An arginine juts from a helix amid the glutamates of this site, on the ATP-binding protein of a bacterial ABC transporter. The binder is a nanobody, and both chains are numbered sequentially rather than by an antibody scheme. All structures and effects on binding here are computed, not measured in a laboratory.

Target: MKIGETPVEPAVVVDDLVVTRGKGKARKEILHGISCELPTGSITGLLGSSGCGKTTLIRTVVGAQRITSGSVRVLGEPAGTPRLRRLVSYTSQNLSIYPDISVADNVTYFARLAGAGSSSVAEAIETVGLDEQRNQLVSTLSGGQASRTSLACALVGKPQLLVLDEPTVGLDPLTRESLWTTFRNLANRGVTLLVSSHVMDEARHCDSVLLMRDGEFLAHEPIAHLQERTRTTNAEDAFLALVKQQDHEEANR

Starting nanobody: QVQLQQSGGGLVQAGGSLRLSCAASGRIRRNAEIGWFRQAPGKEREFVGGIYWRFGEATYADSVRGRFTISRDDAKATVYLQMNSLKPEDTAVYYCATTRYDSSFRLSPYSLIWGQGTQVTVSS

In silico complex, binder last:
Amino acid sequence: MKIGETPVEPAVVVDDLVVTRGKGKARKEILHGISCELPTGSITGLLGSSGCGKTTLIRTVVGAQRITSGSVRVLGEPAGTPRLRRLVSYTSQNLSIYPDISVADNVTYFARLAGAGSSSVAEAIETVGLDEQRNQLVSTLSGGQASRTSLACALVGKPQLLVLDEPTVGLDPLTRESLWTTFRNLANRGVTLLVSSHVMDEARHCDSVLLMRDGEFLAHEPIAHLQERTRTTNAEDAFLALVKQQDHEEANR
Amino acid sequence: QVQLQQSGGGLVQAGGSLRLSCAASGRIRRNAEIGWFRQAPGKEREFVGGIYWRFGEATYADSVRGRFTISRDDAKATVYLQMNSLKPEDTAVYYCATTRYDSSFRLSPYSLIWGQGTQVTVSS
């Protein structure tokens, strides 16, 4: 590892972020003053169990969640700034594509929403490996091909930051690996990716993991480094080691 | 913003020992890494070792593993580098550093907060 004096500016900076949700007596703090930075052109895995705050964090990054205090900056701007709409793309776990029209028609529709032309459509389809299916109806695609269609729709506006919420859930192992290869190729071309998952094994595909539990970060580092310092041999055990240390810390309060 | 004040250092014979201190004023991030880098004349600054503030896990560069130990004193907000079995090649300016965010040195080279530096000279 080299510590340089000419750093690449981070794509996302989260600083003392607090988010509360609900009204009156039901108001609850979801994010507890968390901080991180996401390196440009990297894949960061946002890992943790359901309900730990992953979706809330994602929503702050894409500008869809009001913050209580702290800040979230994206590509040098406050999150939610209108200029970011063309630079930040978000996909949820549920695919938002039209089953009764072709791959190319879906990507063309989203290209028009992003102000992109026909050359961008062809490029997005090629990037996700769907050239041979371009005229095929989405309803006839495999789950993996439908997922890659959704990814092409998200890519067609040429975002600098791509935020993916559980993009591999429900996919078979070969399709999942193919999708991660696509993510790596995008990162190599300079796209920054934030990918959420509850599957710890997917840490191996990421440049770093951001481990989250109960609205807090437990770690942000390459998985191999985390495994080294926790003296564990896989991501799941590394996460459990940190959870045990957190539980011990809380029991002594 | 946290500030780091270093102390210790100096001249020592090969095989000797020194302890460096790094006192933080201000807030240390809960999951920050705090540690030590060094820069020998004509060389790039290199990682020596780091400790994760919250749980106290330490990691070390291969060149110092087994000879250097990092520890912390939570009450004094201070991190120590105990350097044993020193060799002439350990001669360098040693810098304390911490991550600005809840992150590791390997991911946050752009946001490190640095101490002023302390000369360590190991004579043959």

That arginine, target R229, starts in a salt bridge with binder E57 in CDR2, the loop facing the target's helices. CDR3 lies along the strands around target S35 and H220, CDR1 reaches several acidic residues, and the framework touches target I3. Every change is to the nanobody, and each mutant is compared with the working design, the best so far.

## Mutant 1: R54 and F105

Next to the starting design, the mutant with R54->K and F105->L is predicted to bind far worse. In CDR2, R54 forms salt bridges with target E216 and E249, whereas lysine finds no steady partner. In CDR3, F105 only grazes target M1, and leucine makes no lasting contact. The pose shifts, and binder Y52 loses target H225. Arginine's reach and broad charged head may matter, though the changes are not separated. Neither is kept.

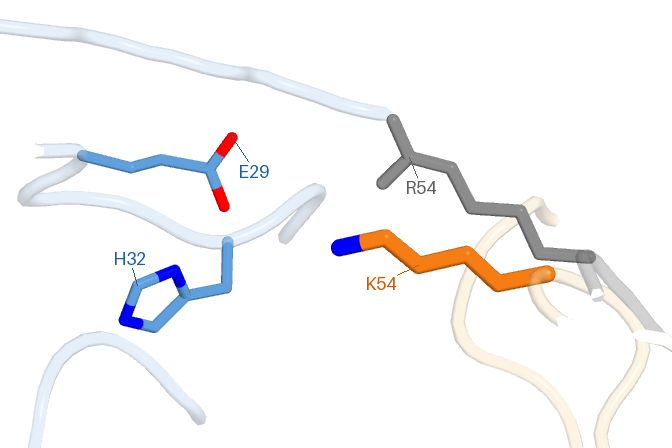
R54->K, with the old binder laid onto the new pose, showing the old side chain in gray, the new in orange, and target E29 and H32 in blue. In every panel, a dashed line is a polar contact in that particular model; the discussion ignores those that don't recur across predictions.

## Mutant 2: E57 and S103

With E57->D and S103->G, predicted affinity increases. The shorter aspartate keeps the salt bridge and packing against target R229 but gives up a hydrogen bond to target Q245. In CDR3, glycine only brushes target H220, where serine rested. A shorter acid may hold the arginine with less freedom to lose, or glycine may relax the loop. Both changes enter the working design.

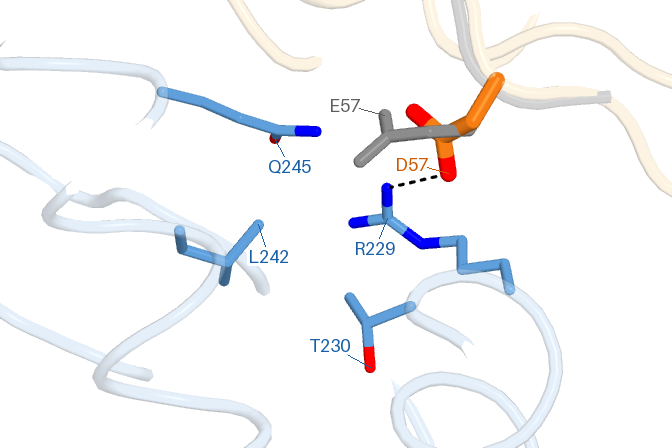
E57->D beside target R229, T230, L242 and Q245.

## Mutant 3: L107 and P109

Here L107->V and P109->R, both in CDR3, raise predicted binding. Valine retains leucine's contacts with target H220 and E221 and adds P39. Arginine lies against target M1, which proline hardly reached, and framework F37 joins it there. Binder R30 loses its salt bridge to target E249. A closer fit may outweigh that loss, but neither change can be credited alone. Both carry forward.

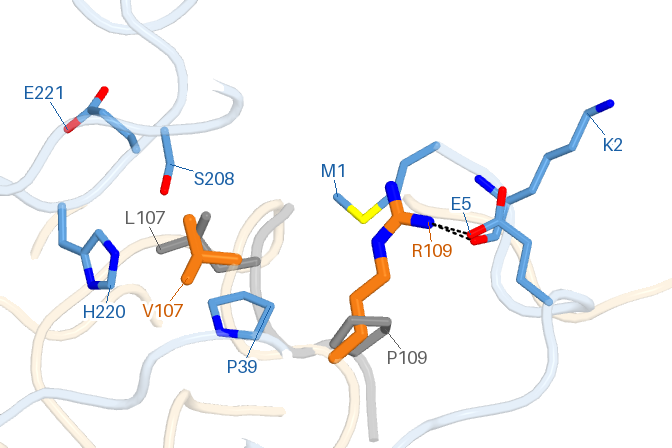
L107->V and P109->R among target M1, P39, S208, H220 and E221.

## Mutant 4: R29 and Y52

The changes are R29->S and Y52->H, and modelled binding improves. In CDR1, serine surrenders arginine's salt bridges to target D15 and D16 and its hydrogen bond to S35. In CDR2, histidine stays against target R229 but lacks tyrosine's contacts with H225.

These losses do not explain the gain, which may arise elsewhere. Binder D57 now hydrogen-bonds to target Q245, binder D102 pairs backbones with target S35, and framework E44 meets target G4. Both changes are kept.

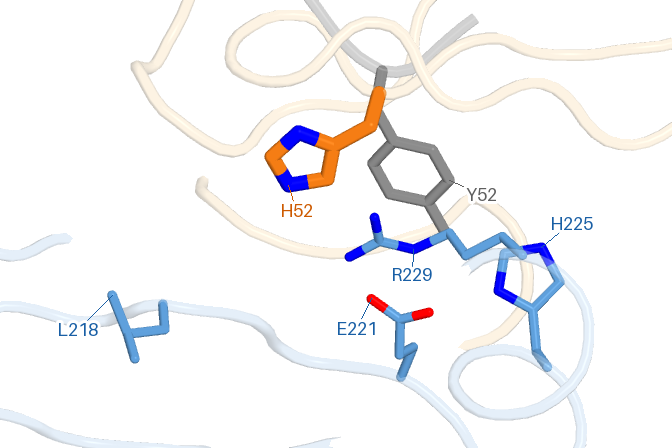
Y52->H beside target L218, E221, H225 and R229.

## Mutant 5: N31 and F55

Next to the working design, the mutant with N31->M and F55->N is expected to bind far worse. In CDR1, N31 hydrogen-bonds to the backbone of target F217 and touches L218; methionine does neither. In CDR2, F55 covers target L242, Q245 and Q246, while the small, polar asparagine only skims R229 and Q245. The pose shifts and framework contacts break, plausibly because both loops lose an anchor. The mutant is dropped.

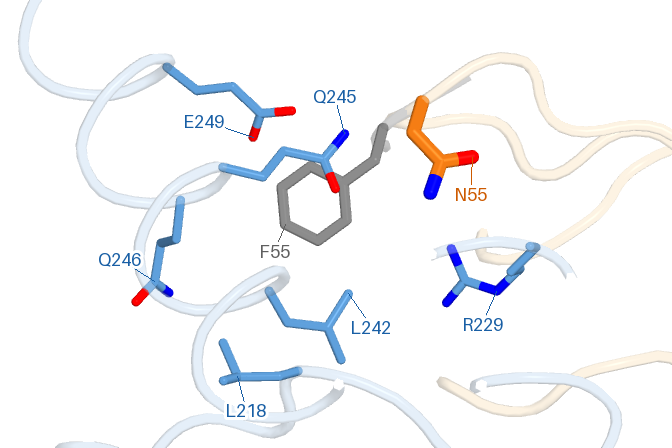
F55->N near target R229, L242, Q245 and Q246.

## Mutant 6: D102 and V107

With D102->V and V107->L, affinity is expected to decrease. V102 trades the backbone hydrogen bond to target S35 for packing against C36, F217, A219 and H220. L107, though larger than valine, loses target S208. Framework R45 and F47 also lose backbone hydrogen bonds to target I3 and M1, so the altered CDR3 may seat the nanobody differently. The working design stands.

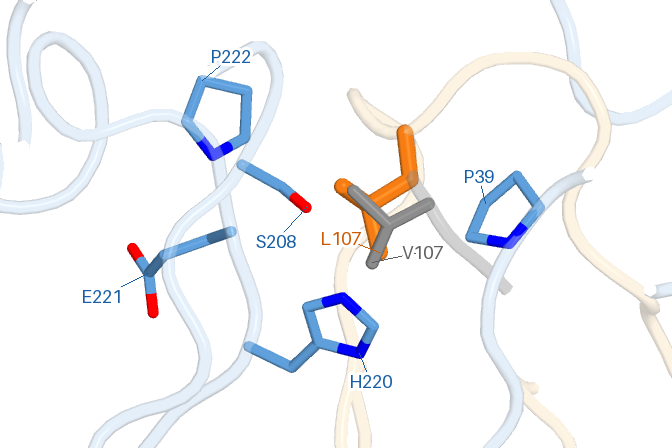
V107->L among target P39, S208, H220, E221 and P222.

## Mutant 7: H52 and V107

Here H52->Y and V107->L, both reversions, sharply lower predicted binding. Tyrosine adds a hydrogen bond to target E221 and contact with H225, but leucine again misses S208, and framework contacts with target M1 and I3 are lost. The bulkier pair may fit locally at the expense of the wider interface. Neither is kept.

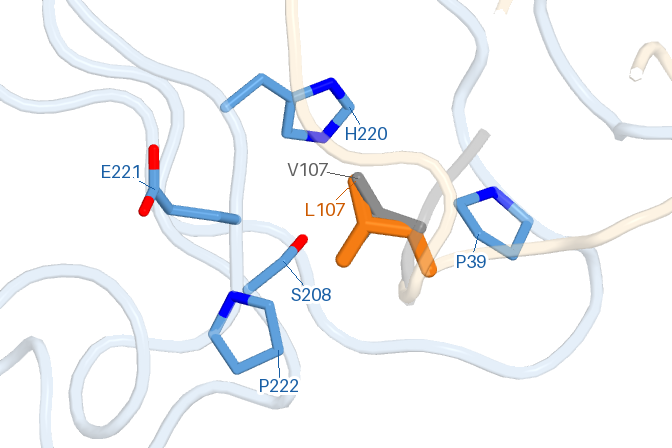
V107->L with target P39, S208 and H220 to P222.

## Mutant 8: D57 and R100

This mutant carries D57->V and R100->N, and computed binding worsens. Valine still leans on target R229 but can form neither the salt bridge to it nor the hydrogen bond to Q245. In CDR3, R100 only grazes target D15, and asparagine has no stable contact. The missing acid is the likelier cause, though it is not tested alone. Both changes are discarded.

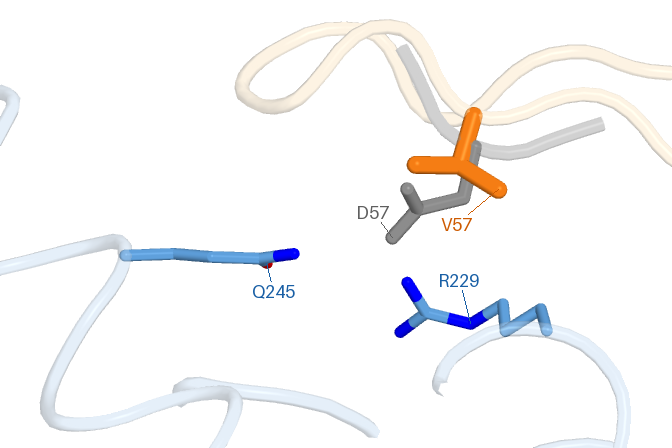
D57->V beside target R229 and Q245.

## Mutant 9: F55 and Y110

Compared with the working design, the mutant with F55->N and Y110->H is predicted to bind worse. Asparagine hydrogen-bonds to target Q245 but leaves L242 and Q246. In CDR3, Y110 lies along target P7 to P10; histidine gains a hydrogen bond to target E9 while losing V8 and the bond to E37. The new polar contacts apparently do not repay the lost aromatic surface, and the mutant is set aside.

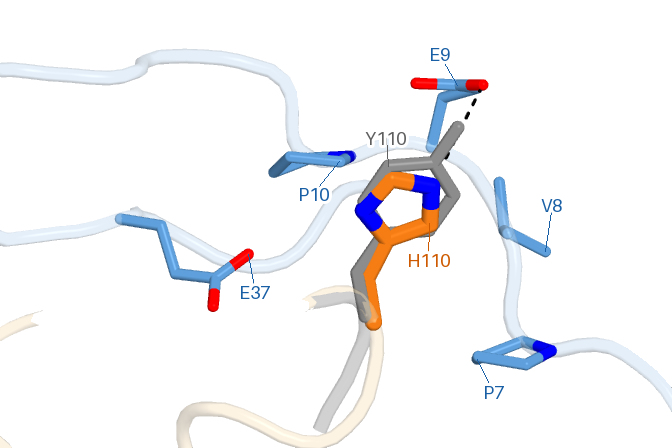
Y110->H along target P7, V8, E9, P10 and E37.

## Mutant 10: E33 and R54

With E33->L and R54->Q, predicted affinity falls steeply. The mutant cannot be placed reliably on the target, so its contacts are unknown. In the working design, E33 of CDR1 scarcely meets target H225, while R54 forms a salt bridge with target E249 that neutral glutamine could not make. Either change could be responsible, and neither is retained.

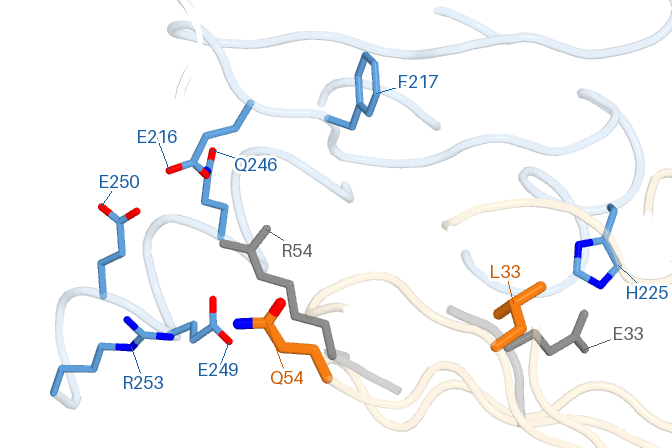
R54->Q and E33->L laid onto the earlier design's pose, near target E216, H225 and E249.

## Mutant 11: R100 and V107

Here R100->G and V107->I greatly lower modelled binding. No trustworthy pose emerges to explain why. R100 has little contact to lose, but glycine may loosen CDR3, and isoleucine may crowd valine's place against target S208 and H220 to P222. The working design is unchanged.

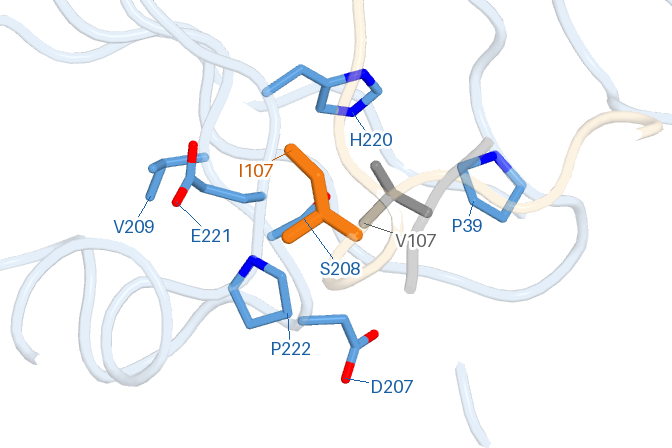
V107->I laid onto the earlier design's pose, among target P39, S208 and H220 to P222.

## Mutant 12: E33 and F55

The changes are E33->I and F55->W, and predicted binding worsens severely. Tryptophan hydrogen-bonds to the backbone of target L218 and reaches E249, but leaves L242. Its CDR2 neighbours R54, D57 and T59 all lose interactions, suggesting that the ring is too large. Isoleucine has no steady target contact, although replacing E33 could disturb the nanobody itself. Both are dropped.

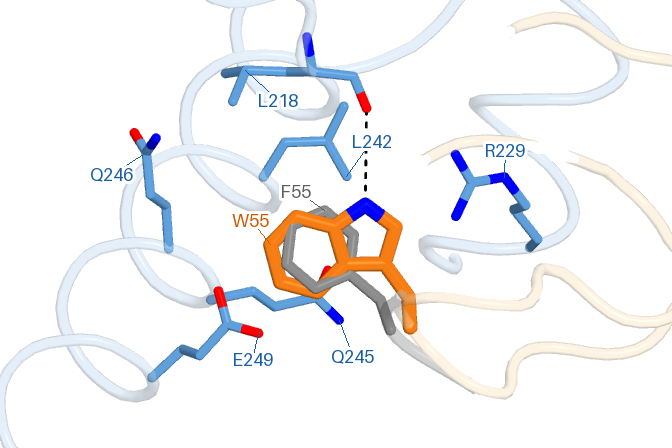
F55->W among target L218, L242, Q245, Q246 and E249.

## Mutant 13: D102 and S104

Next to the working design, the mutant with D102->E and S104->A is predicted to bind about equally well. These CDR3 positions keep their backbone hydrogen bonds to target S35 and H220, which probably explains the tolerance. Added packing against target S35, F217 and E221 brings no clear benefit, and the changes are not adopted.

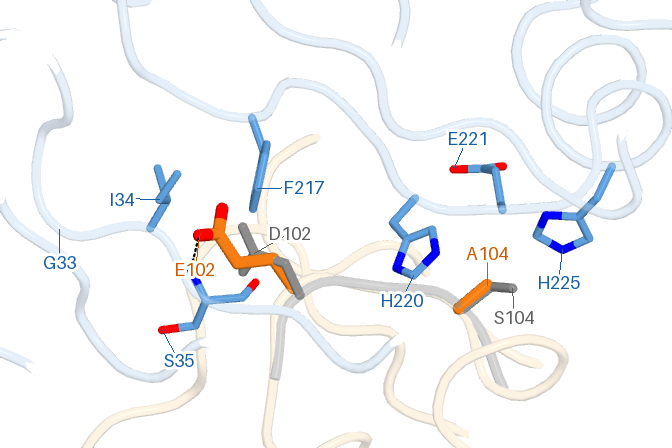
D102->E and S104->A beside target S35, F217, H220 and E221.

## Mutant 14: R106 and S111

With R106->L and S111->D in CDR3, expected affinity stays roughly level. Leucine keeps arginine's packing against target P222 and H225 and adds M1, so charge seems dispensable there. Aspartate loses serine's hydrogen bond to target E37, a fellow acid. The framework's backbone bonds to target M1 and I3 also go, so their loss does not always signal a poorer design. Neither change carries forward.

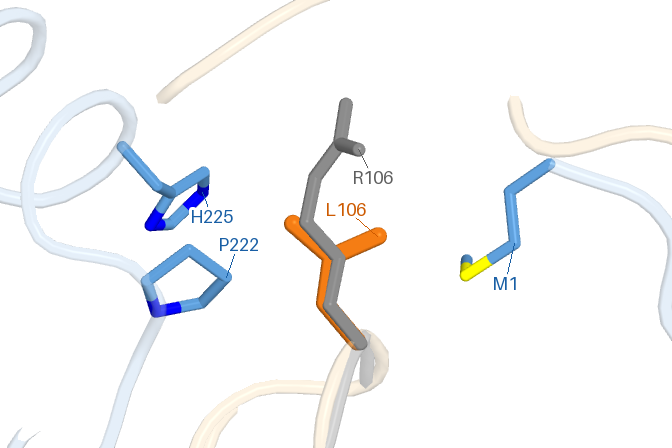
R106->L beside target M1, P222 and H225.

## Mutant 15: V107 and S108

Here V107->L and S108->Y lower computed binding. Of valine's contacts, leucine retains only target H220. Serine sits against target E37, whereas tyrosine merely brushes P39, and several framework contacts disappear. This stretch of CDR3 appears to have little room for bulk, and the mutant is not kept.

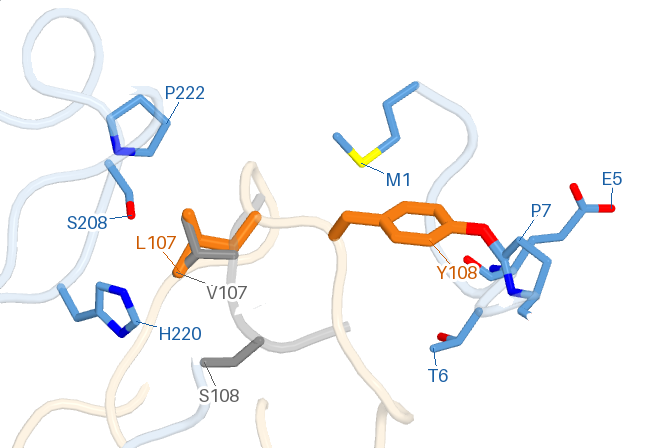
V107->L and S108->Y near target M1, P7, S208, H220 and P222.

## What the predictions favor

The best design is mutant 4, which carries R29->S, Y52->H, E57->D, S103->G, L107->V and P109->R. It is predicted to bind far better than the start, with a confidently modelled interface.

Final nanobody: QVQLQQSGGGLVQAGGSLRLSCAASGRISRNAEIGWFRQAPGKEREFVGGIHWRFGDATYADSVRGRFTISRDDAKATVYLQMNSLKPEDTAVYYCATTRYDGSFRVSRYSLIWGQGTQVTVSS

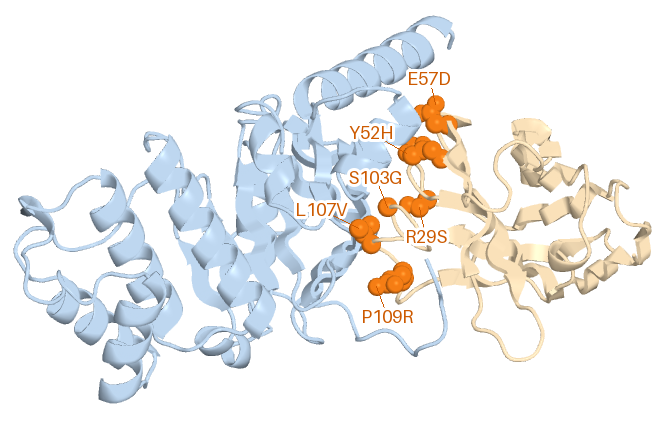
The final complex, with the target pale blue, the binder pale orange and side chains that differ from the start as orange spheres.

Because the changes come in pairs, preferences at single positions are inferences. In CDR2, the predictions favor a short acid at 57 and histidine at 52 against target R229, arginine at 54 for target E249, and phenylalanine at 55 over target L242, Q245 and Q246. In CDR3, they favor compact valine at 107, a small residue at 108, tyrosine at 110, and backbone pairing at 102 and 104, where modest side-chain changes are tolerated. Binder Y101, never varied, spans the target's strands, while binder N31 holds the backbone of target F217 and the framework holds the target's N-terminus.

The predictions disfavor extra bulk at binder positions 52, 55, 107 and 108, a small polar residue at 55, and loss of charge at 54 or 57. Binder E33 and R100 deserve caution despite their faint contacts, since every mutant that replaces either fares worse. The salt bridges of binder R29, by contrast, appear expendable.